The target was a DUF424 family protein from Archaea.

Target sequence: MISVQFHENVVSLCDSELIGKTFEEGKHFLVVSEIFYRGEEMNKKKVIEVLKNAISINLVGKKTIAIALEEGFIQKKDIIHIQGVPHVQIYAF

Starting minibinder sequence: NNETRAELYDRVHGLADELIEELKAARGDAEAMRRAIEDVARKYGFEAEVEILSAKPGNPEIKAVLRARNGAEIELDIENGLIDLEVEMEPQ

Predicted complex (target, then binder):
């Protein structure tokens, strides 16, 4: 399942099993905080609907990012990895 | 400073969300965008060092480094209506 949270400008989408974990590699770190990432649990179909309407997004996890990549919402160049966990940030104004 | 990494990351998320909104309002005006970055950074506990690389109306190119007292840094690169944001922490 994928956890989806709507913030004022950013929509966060995260593999639900990653919530609460911290990943570190060198100077870079990723904290999958409950405050930012925990939200409504959604299946693939609903996730695609959310991504169609989102402008700024924050993605964490292999399942979430596979959907976004497959459906054409992101490109490989948008993805960074921290301890093997893929992460995307696209902030548009 | 006793801030946890989770607390820092939540501060950064708040900063990013608010910066998107403030840059929409300042869009196309490099000096207004610089002020927005400085104001939002200060609100979230960072001191901003802003460099306007191009003041071209409608699409300014701006770089910034936001620094917190605990050694956390946010690097911003703003161009073409996008914010590229990277968070770093110096090893302790």
């Amino acid at each position: 399942m994928i956890s989806v949270q709507f913030h004022e400008n950013v929509v966060s989408l995260c593999d639900s099993e990653l919530i609460g974990k911290t990943f570190e590699e060198g100077k870079h770190f990723l904290v999958v905080s409950e405050i930012f990432y925990r939200g409504e649990e959604m299946n693939k179909k609903k996730v695609i609907e959310v991504l169609k309407n989102a402008i700024s997004i924050n993605l964490v996890g292999k399942k979430t990012i596979a959907i976004a990549l497959e459906e054409g919402f992101i490109q490989k160049k948008d993805i960074i990895h921290i301890q093997g966990v893929p992460h995307v940030q696209i902030y548009a104004f | 400073n006793n801030e946890t990494r989770a607390e820092l990351y939540d501060r950064v998320h708040g900063l990013a969300d608010e910066l998107i909104e403030e840059l929409k309002a300042a869009r196309g005006d490099a000096e207004a965008m610089r002020r927005a970055i400085e104001d939002v950074a200060r609100k979230y506990g960072f001191e901003a060092e802003v460099e306007i690389l191009s003041a071209k109306p409608g699409n300014p190119e701006i770089k910034a480094v936001l620094r917190a007292r605990n050694g956390a840094e946010i690097e911003l690169d703003i161009e073409n209506g996008l914010i590229d944001l990277e968070v770093e922490m110096e090893p302790q």

Nothing here was measured at the bench; the structures and outcomes alike are computed predictions.

## Round 1: R27V

The first substitution was R27V, in a binder loop where the arginine lay against the target's F93. The predicted verdict was neutral, and the starting design remained the baseline.

The valine only grazed F93, and binder L85 lost its contact with target Y91. Several other binder side chains surrounded F93, which probably made the arginine's contribution dispensable.

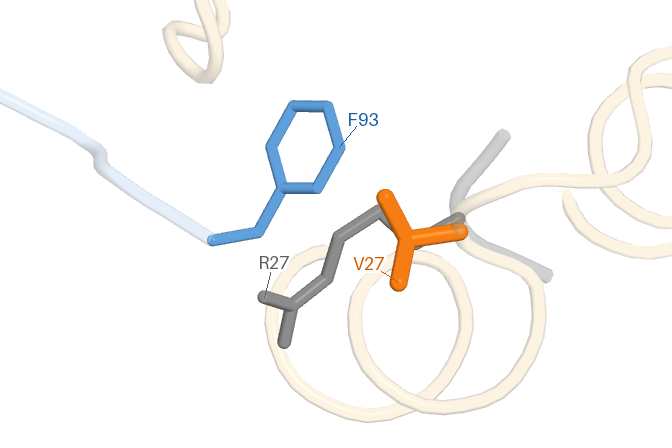
R27V beside target F93, with the old side chain in gray, the new one in orange and the target residue in blue. Here and below, any dashes link polar atoms that lie close in one sampled model; only those that persist from model to model count as bonds in the text.

## Round 2: D17S+E90L

Binder D17, on helix 1, hydrogen-bonded to the backbone of target N9 and V10 and rested against E8 and N9, despite sharing E8's negative charge. Binder E90, in the C-terminal loop, formed a salt bridge with target K27. For D17S+E90L, predicted affinity stayed level with the baseline, and neither substitution was kept.

S17 hydrogen-bonded to N9 and retained the existing backbone bond to it, while L90 found no stable partner. A small polar residue seemed adequate at 17, and the salt bridge expendable, although opposing effects could have cancelled.

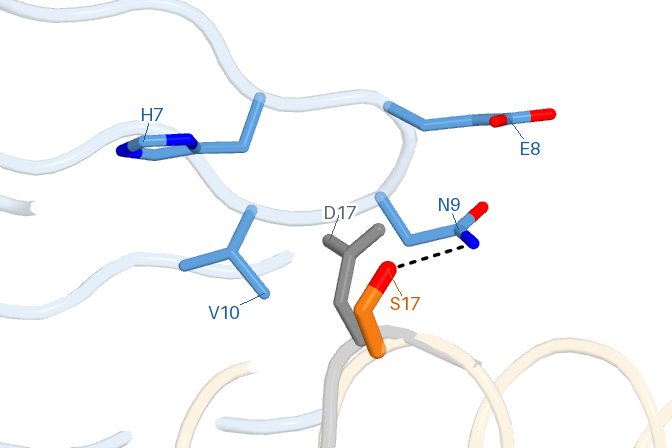
D17S with target H7, E8, N9 and V10.

## Round 3: K24L

On the binder's helix 1, K24 hydrogen-bonded to target N9 and leaned on F93. Relative to the baseline, K24L left the modelled association essentially unchanged, and it was set aside.

Leucine kept the F93 contact but could not make the hydrogen bond. It presumably stood in for the aliphatic stem of the lysine, whose bond to N9 appeared to be worth little.

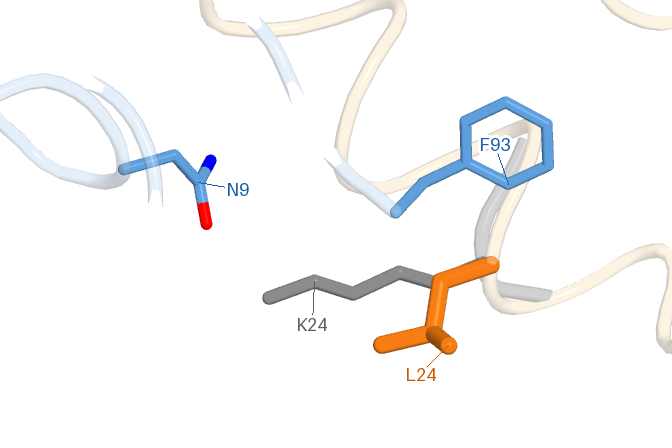
K24L with target N9 and F93.

## Round 4: D17Y

D17Y put an aromatic ring in place of the binder aspartate that bonded to the main chain of target N9 and V10. The computed verdict was a large loss, so the baseline stood.

The tyrosine hydrogen-bonded to target H7 and lay against H7, V10 and F36. Its own backbone still bonded to N9, but the aspartate's bonds to the target's main chain were gone, as was binder L85's contact with target Y91. Since serine had been tolerated, the likely trouble was bulk at a site suited to a short polar group.

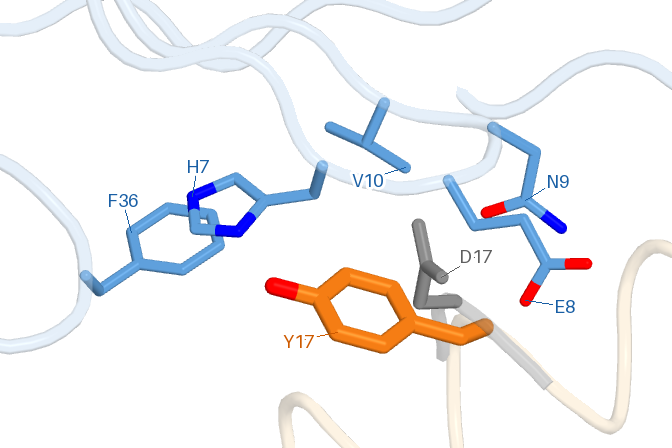
D17Y among target H7, E8, N9, V10 and F36.

## Round 5: A16W+I83N

Binder A16, on helix 1, touched target Y91. Binder I83, on strand 4, paired with Y91 backbone to backbone and packed against both Y91 and F93. For A16W+I83N, predicted affinity fell far below the baseline, and the pair was discarded.

W16 still contacted Y91, but N83 hardly reached it and lost the backbone pairing. The main-chain bond from binder G81 to target F93 also disappeared, and binder D17 lost part of its hold on target N9 and V10. The tryptophan may have wedged the surfaces apart, or the asparagine may have been too polar for its aromatic neighbours; the round could not separate the two.

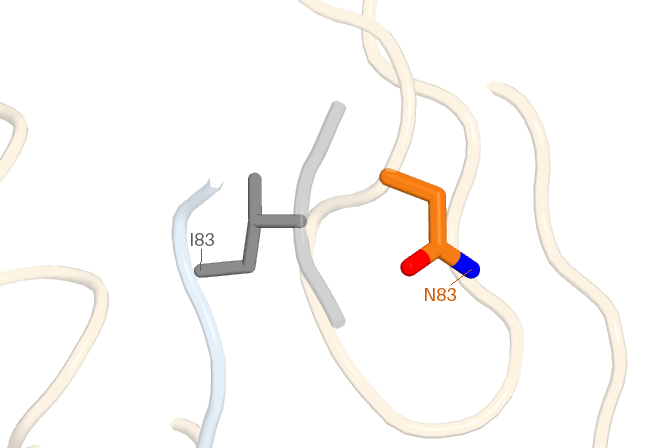
I83N, with the old binder laid onto the new pose and no target residue near enough to draw.

## Round 6: K24F+L82F

This round placed phenylalanines at binder K24, which touched target N9 and F93, and at L82 on strand 4, which rested on target A92. Relative to the baseline, K24F+L82F made no appreciable difference to the predicted association and was not carried forward.

F24 kept the F93 contact without the bond to N9, and F82 reached target I90 as well as A92. Both positions evidently had room for a ring, but the added hydrophobic surface brought no net benefit.

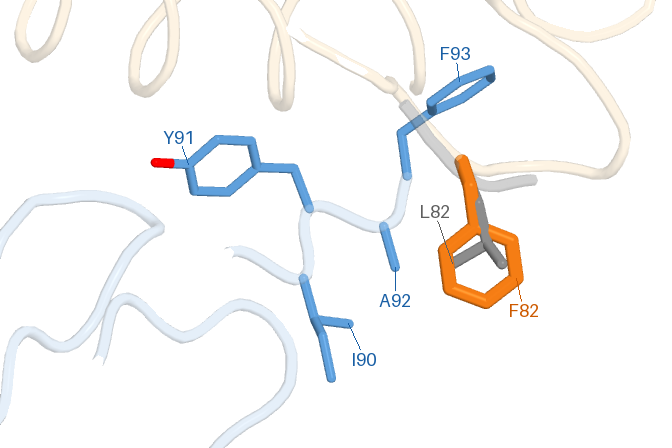
L82F with target I90, Y91, A92 and F93.

## Round 7: I20V

I20V trimmed one carbon from a binder residue on helix 1 that contacted target N9, Y91 and F93. The prediction came back as a loss, and isoleucine stayed.

Valine still touched N9 and Y91 but fell short of F93, and a new contact between binder D17 and target V10 did not compensate. The smaller side chain probably left the space among these target residues less well filled.

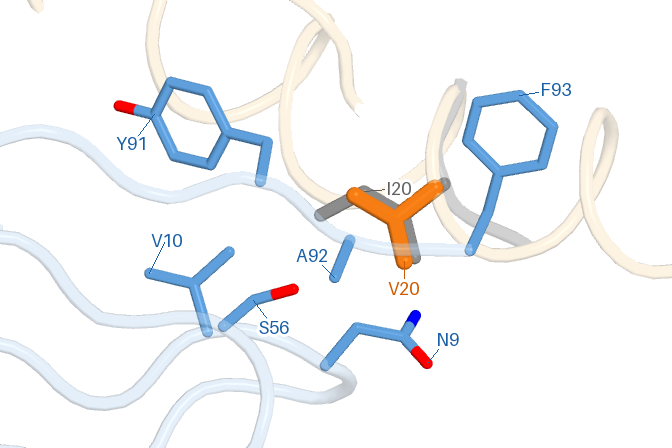
I20V with nearby target residues, including N9, Y91 and F93.

## Round 8: L8R+H13Q

Both positions lay on the binder's helix 1, L8 against target F29 and H13 against target F36 and Y37. For L8R+H13Q, computed affinity dropped relative to the baseline, which was retained.

R8 made no lasting contact with the target. Q13 kept F36, left Y37 and hydrogen-bonded to target Y91. Nearby, binder Y9 gained a hydrogen bond to Y37, and binder A16 came away from Y91. Removing the leucine from the F29 ring was a plausible cause, though neither substitution was tested alone.

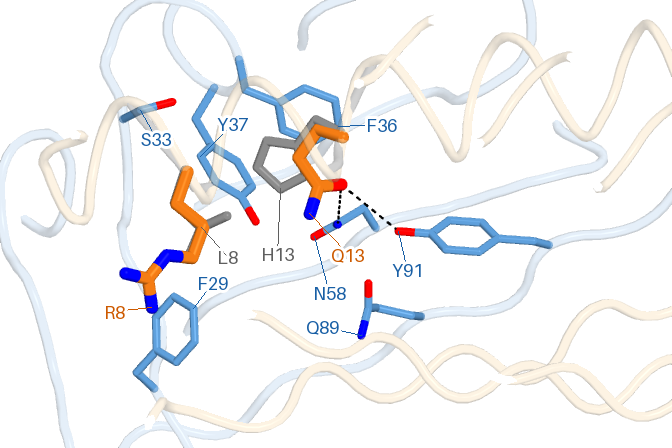
L8R and H13Q with target residues including F29, F36, Y37 and Y91.

## Round 9: H13N+E21S

Binder H13, the neighbour of target F36 and Y37, was now changed along with E21, which sat farther along helix 1, close to the negative charge of target E8. Relative to the baseline, H13N+E21S strengthened the predicted association, and this variant became the new baseline.

N13 touched only F36, while S21 hydrogen-bonded to target N9. Binder D17 also gained a bond to the backbone of E8 and a contact with target V10. Removing a carboxylate from this acidic cluster may have eased repulsion and let D17 settle in, but the asparagine could also have contributed.

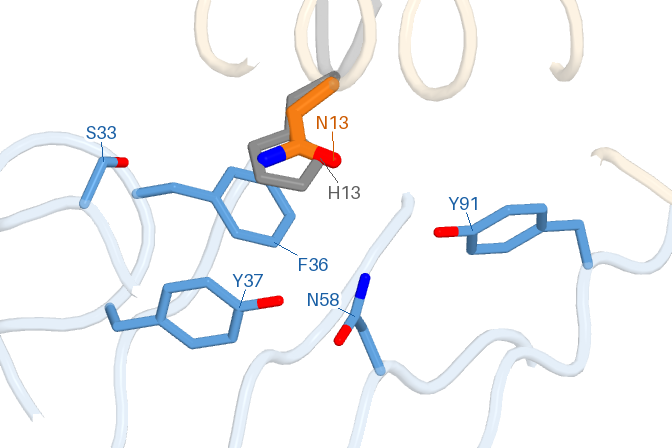
H13N with target S33, F36, Y37, N58 and Y91.

## Round 10: P91V

P91V altered the binder's C-terminal loop, where the proline only brushed target K27. The modelled verdict was a loss, leaving H13N+E21S as the baseline.

The valine made a similarly faint contact with target G26, and binder K24 gained a hydrogen bond to target N9. These contacts did not explain the result. Proline may have helped by restraining the loop.

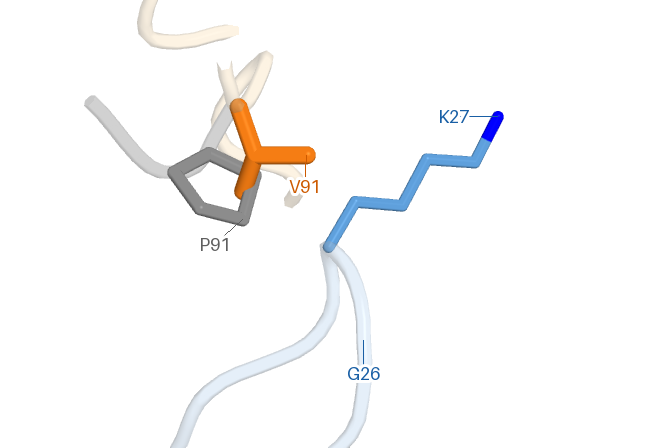
P91V near target G26 and K27.

## Round 11: D17R

In this baseline, binder D17 nestled against target E8, N9 and V10 and hydrogen-bonded to the backbone of all three. For the charge-reversed D17R variant, predicted affinity fell, and the aspartate was retained.

Much like the earlier tyrosine, arginine bonded to target H7 and lay against H7 and V10, keeping only its own backbone bond to N9. A positive charge near E8 might have looked attractive, but the long side chain apparently could not reproduce the close fit to the target's main chain.

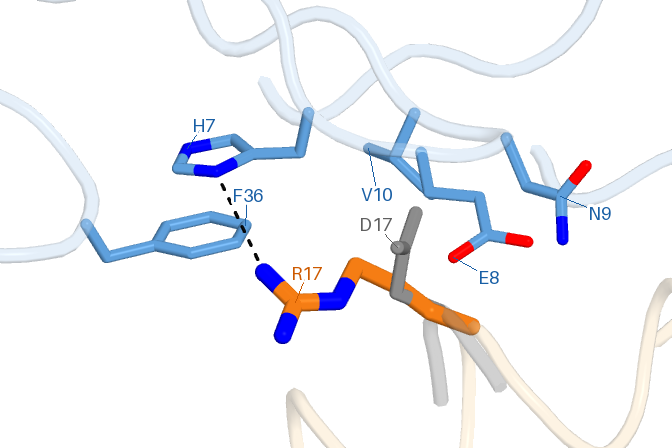
D17R among target H7, E8, N9, V10 and F36.

## Round 12: Y9F

Binder Y9, on helix 1, lay across F29, L30 and V31 of a target strand. Relative to the baseline, Y9F did not noticeably alter the computed association, and it was not adopted.

Phenylalanine covered the same residues, suggesting that the tyrosine hydroxyl added little.

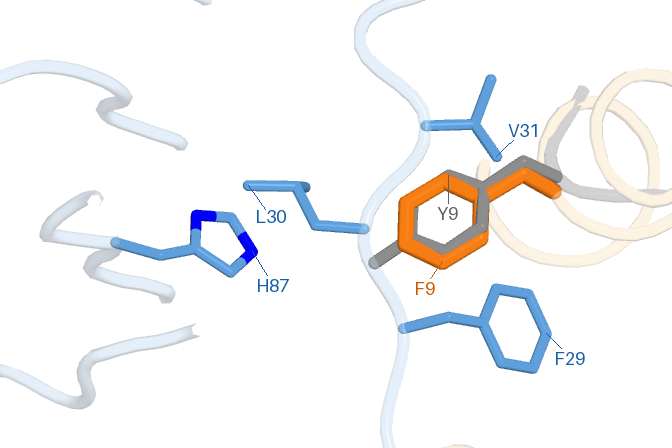
Y9F with target F29, L30, V31 and H87.

## Round 13: Y9Q

Y9Q replaced the same binder ring, still lying on target F29, L30 and V31, with a flexible amide. The predicted verdict was a gain, and Y9Q joined H13N+E21S in the baseline.

Glutamine kept contact with F29 and V31, gave up L30 and hydrogen-bonded to the backbone of V31. Elsewhere, binder K24 came off target F93. The new bond was the likely source of the gain, since an amide can satisfy an exposed main-chain group, and neither aromatic residue had done so.

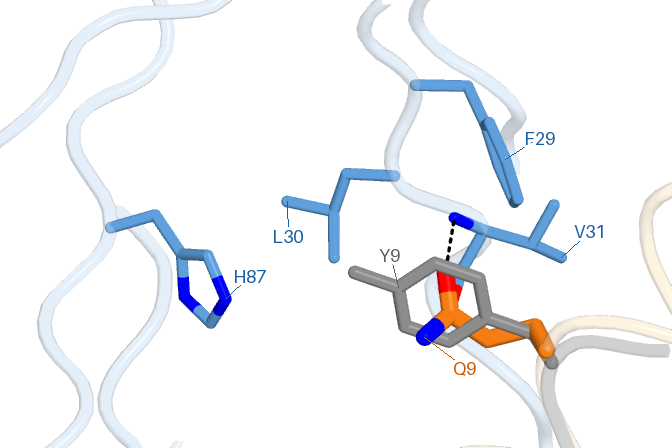
Y9Q with target F29, L30, V31 and H87.

## Round 14: A6L+I83L

Binder A6, early in helix 1, scarcely reached target V31, whereas binder I83 paired with the backbone of target Y91 and contacted Y91 and F93. For A6L+I83L, expected affinity held level, and the baseline was unchanged.

L6 packed against target V31 and S33, and L83 preserved the isoleucine's interactions. Binder K24 regained target N9 and F93, but binder I20 lost F93 and binder L85 lost Y91. The packing seemed to have been redistributed without getting better overall.

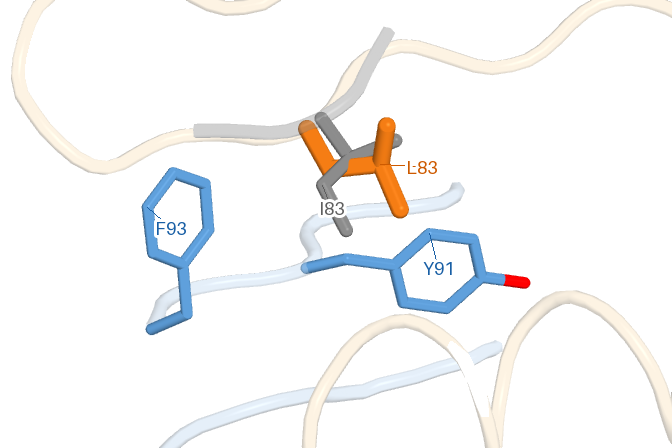
I83L with target Y91 and F93.

## Round 15: A16G+V87L

Binder A16 sat against target Y91, and binder V87, on strand 4, against target F29. Relative to the baseline, A16G+V87L left the predicted association about where it was, and neither substitution was kept.

Glycine was almost out of reach of Y91, while leucine maintained the F29 contact. Binder Q9 slipped off F29, and binder L85 off Y91. The alanine methyl thus appeared inessential, unless the larger leucine made up for its absence.

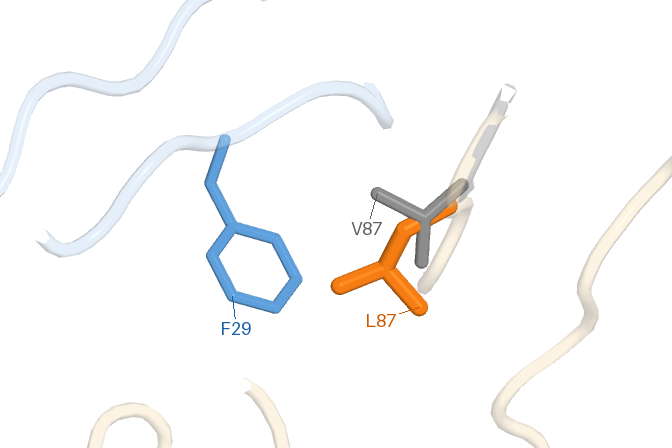
V87L beside target F29.

## Round 16: D10K+L23Y

On the binder's helix 1, D10 hydrogen-bonded to target S33, and L23 packed against target F93. For D10K+L23Y, predicted affinity fell steeply from the baseline, and the pair was rejected.

The variant could not be placed reliably on the target, so no new contacts could be read. Lysine may have disrupted the S33 site, or tyrosine may have crowded F93, but both explanations remained conjecture.

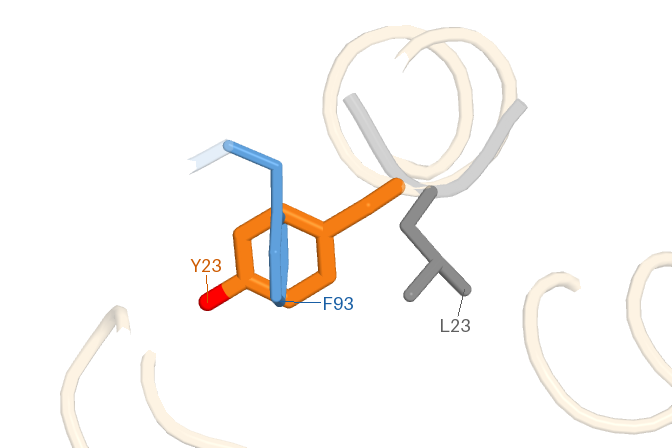
L23Y near target F93, with the variant laid onto the earlier design's pose.

## The final design and what the target favored

The best design was Y9Q+H13N+E21S. It was predicted to bind far better than the starting design, and its interface was modelled with confidence.

Final sequence: NNETRAELQDRVNGLADELISELKAARGDAEAMRRAIEDVARKYGFEAEVEILSAKPGNPEIKAVLRARNGAEIELDIENGLIDLEVEMEPQ

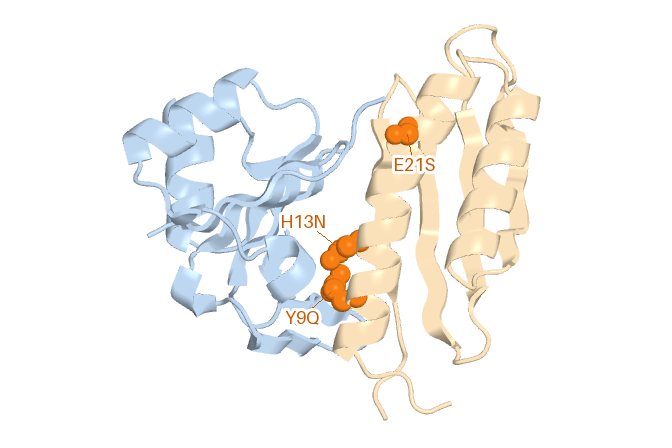
The whole final complex, with the target in pale blue, the binder in pale orange and the side chains that differ from the start as orange spheres.

The predictions favored a binder that combined hydrophobic cover for the target's aromatic rings with hydrogen bonds to its main chain. Binder A16, I20, L23, M33, I78, I83 and L85 surrounded target Y91 and F93, while binder R5, L8, Q9, V87 and M89 gathered around target F29. Backbone bonds ran from binder G81, I83 and M89 to target F93, Y91 and K27, respectively. Isoleucine was preferred over valine at 20, and leucine appeared acceptable at 83.

Along helix 1, the predictions favored glutamine at 9, reaching the backbone of target V31, and a short polar residue at 17, where aspartate engaged the backbone of target E8, N9 and V10. Asparagine at 13 and serine at 21 were favored as a pair, the former against target F36 and the latter bonded to E8 and N9 in the final model. Binder positions 24, 27, 82 and 90 tolerated the changes tried without gaining from them.

The substitutions to avoid, by these predictions, were long or bulky residues at 17 and valine in place of I20 or P91. The pairs A16W+I83N, L8R+H13Q and D10K+L23Y were also disfavored. Blame within them remained unassigned, but each replaced an aliphatic residue on a target ring with something polar, charged or larger.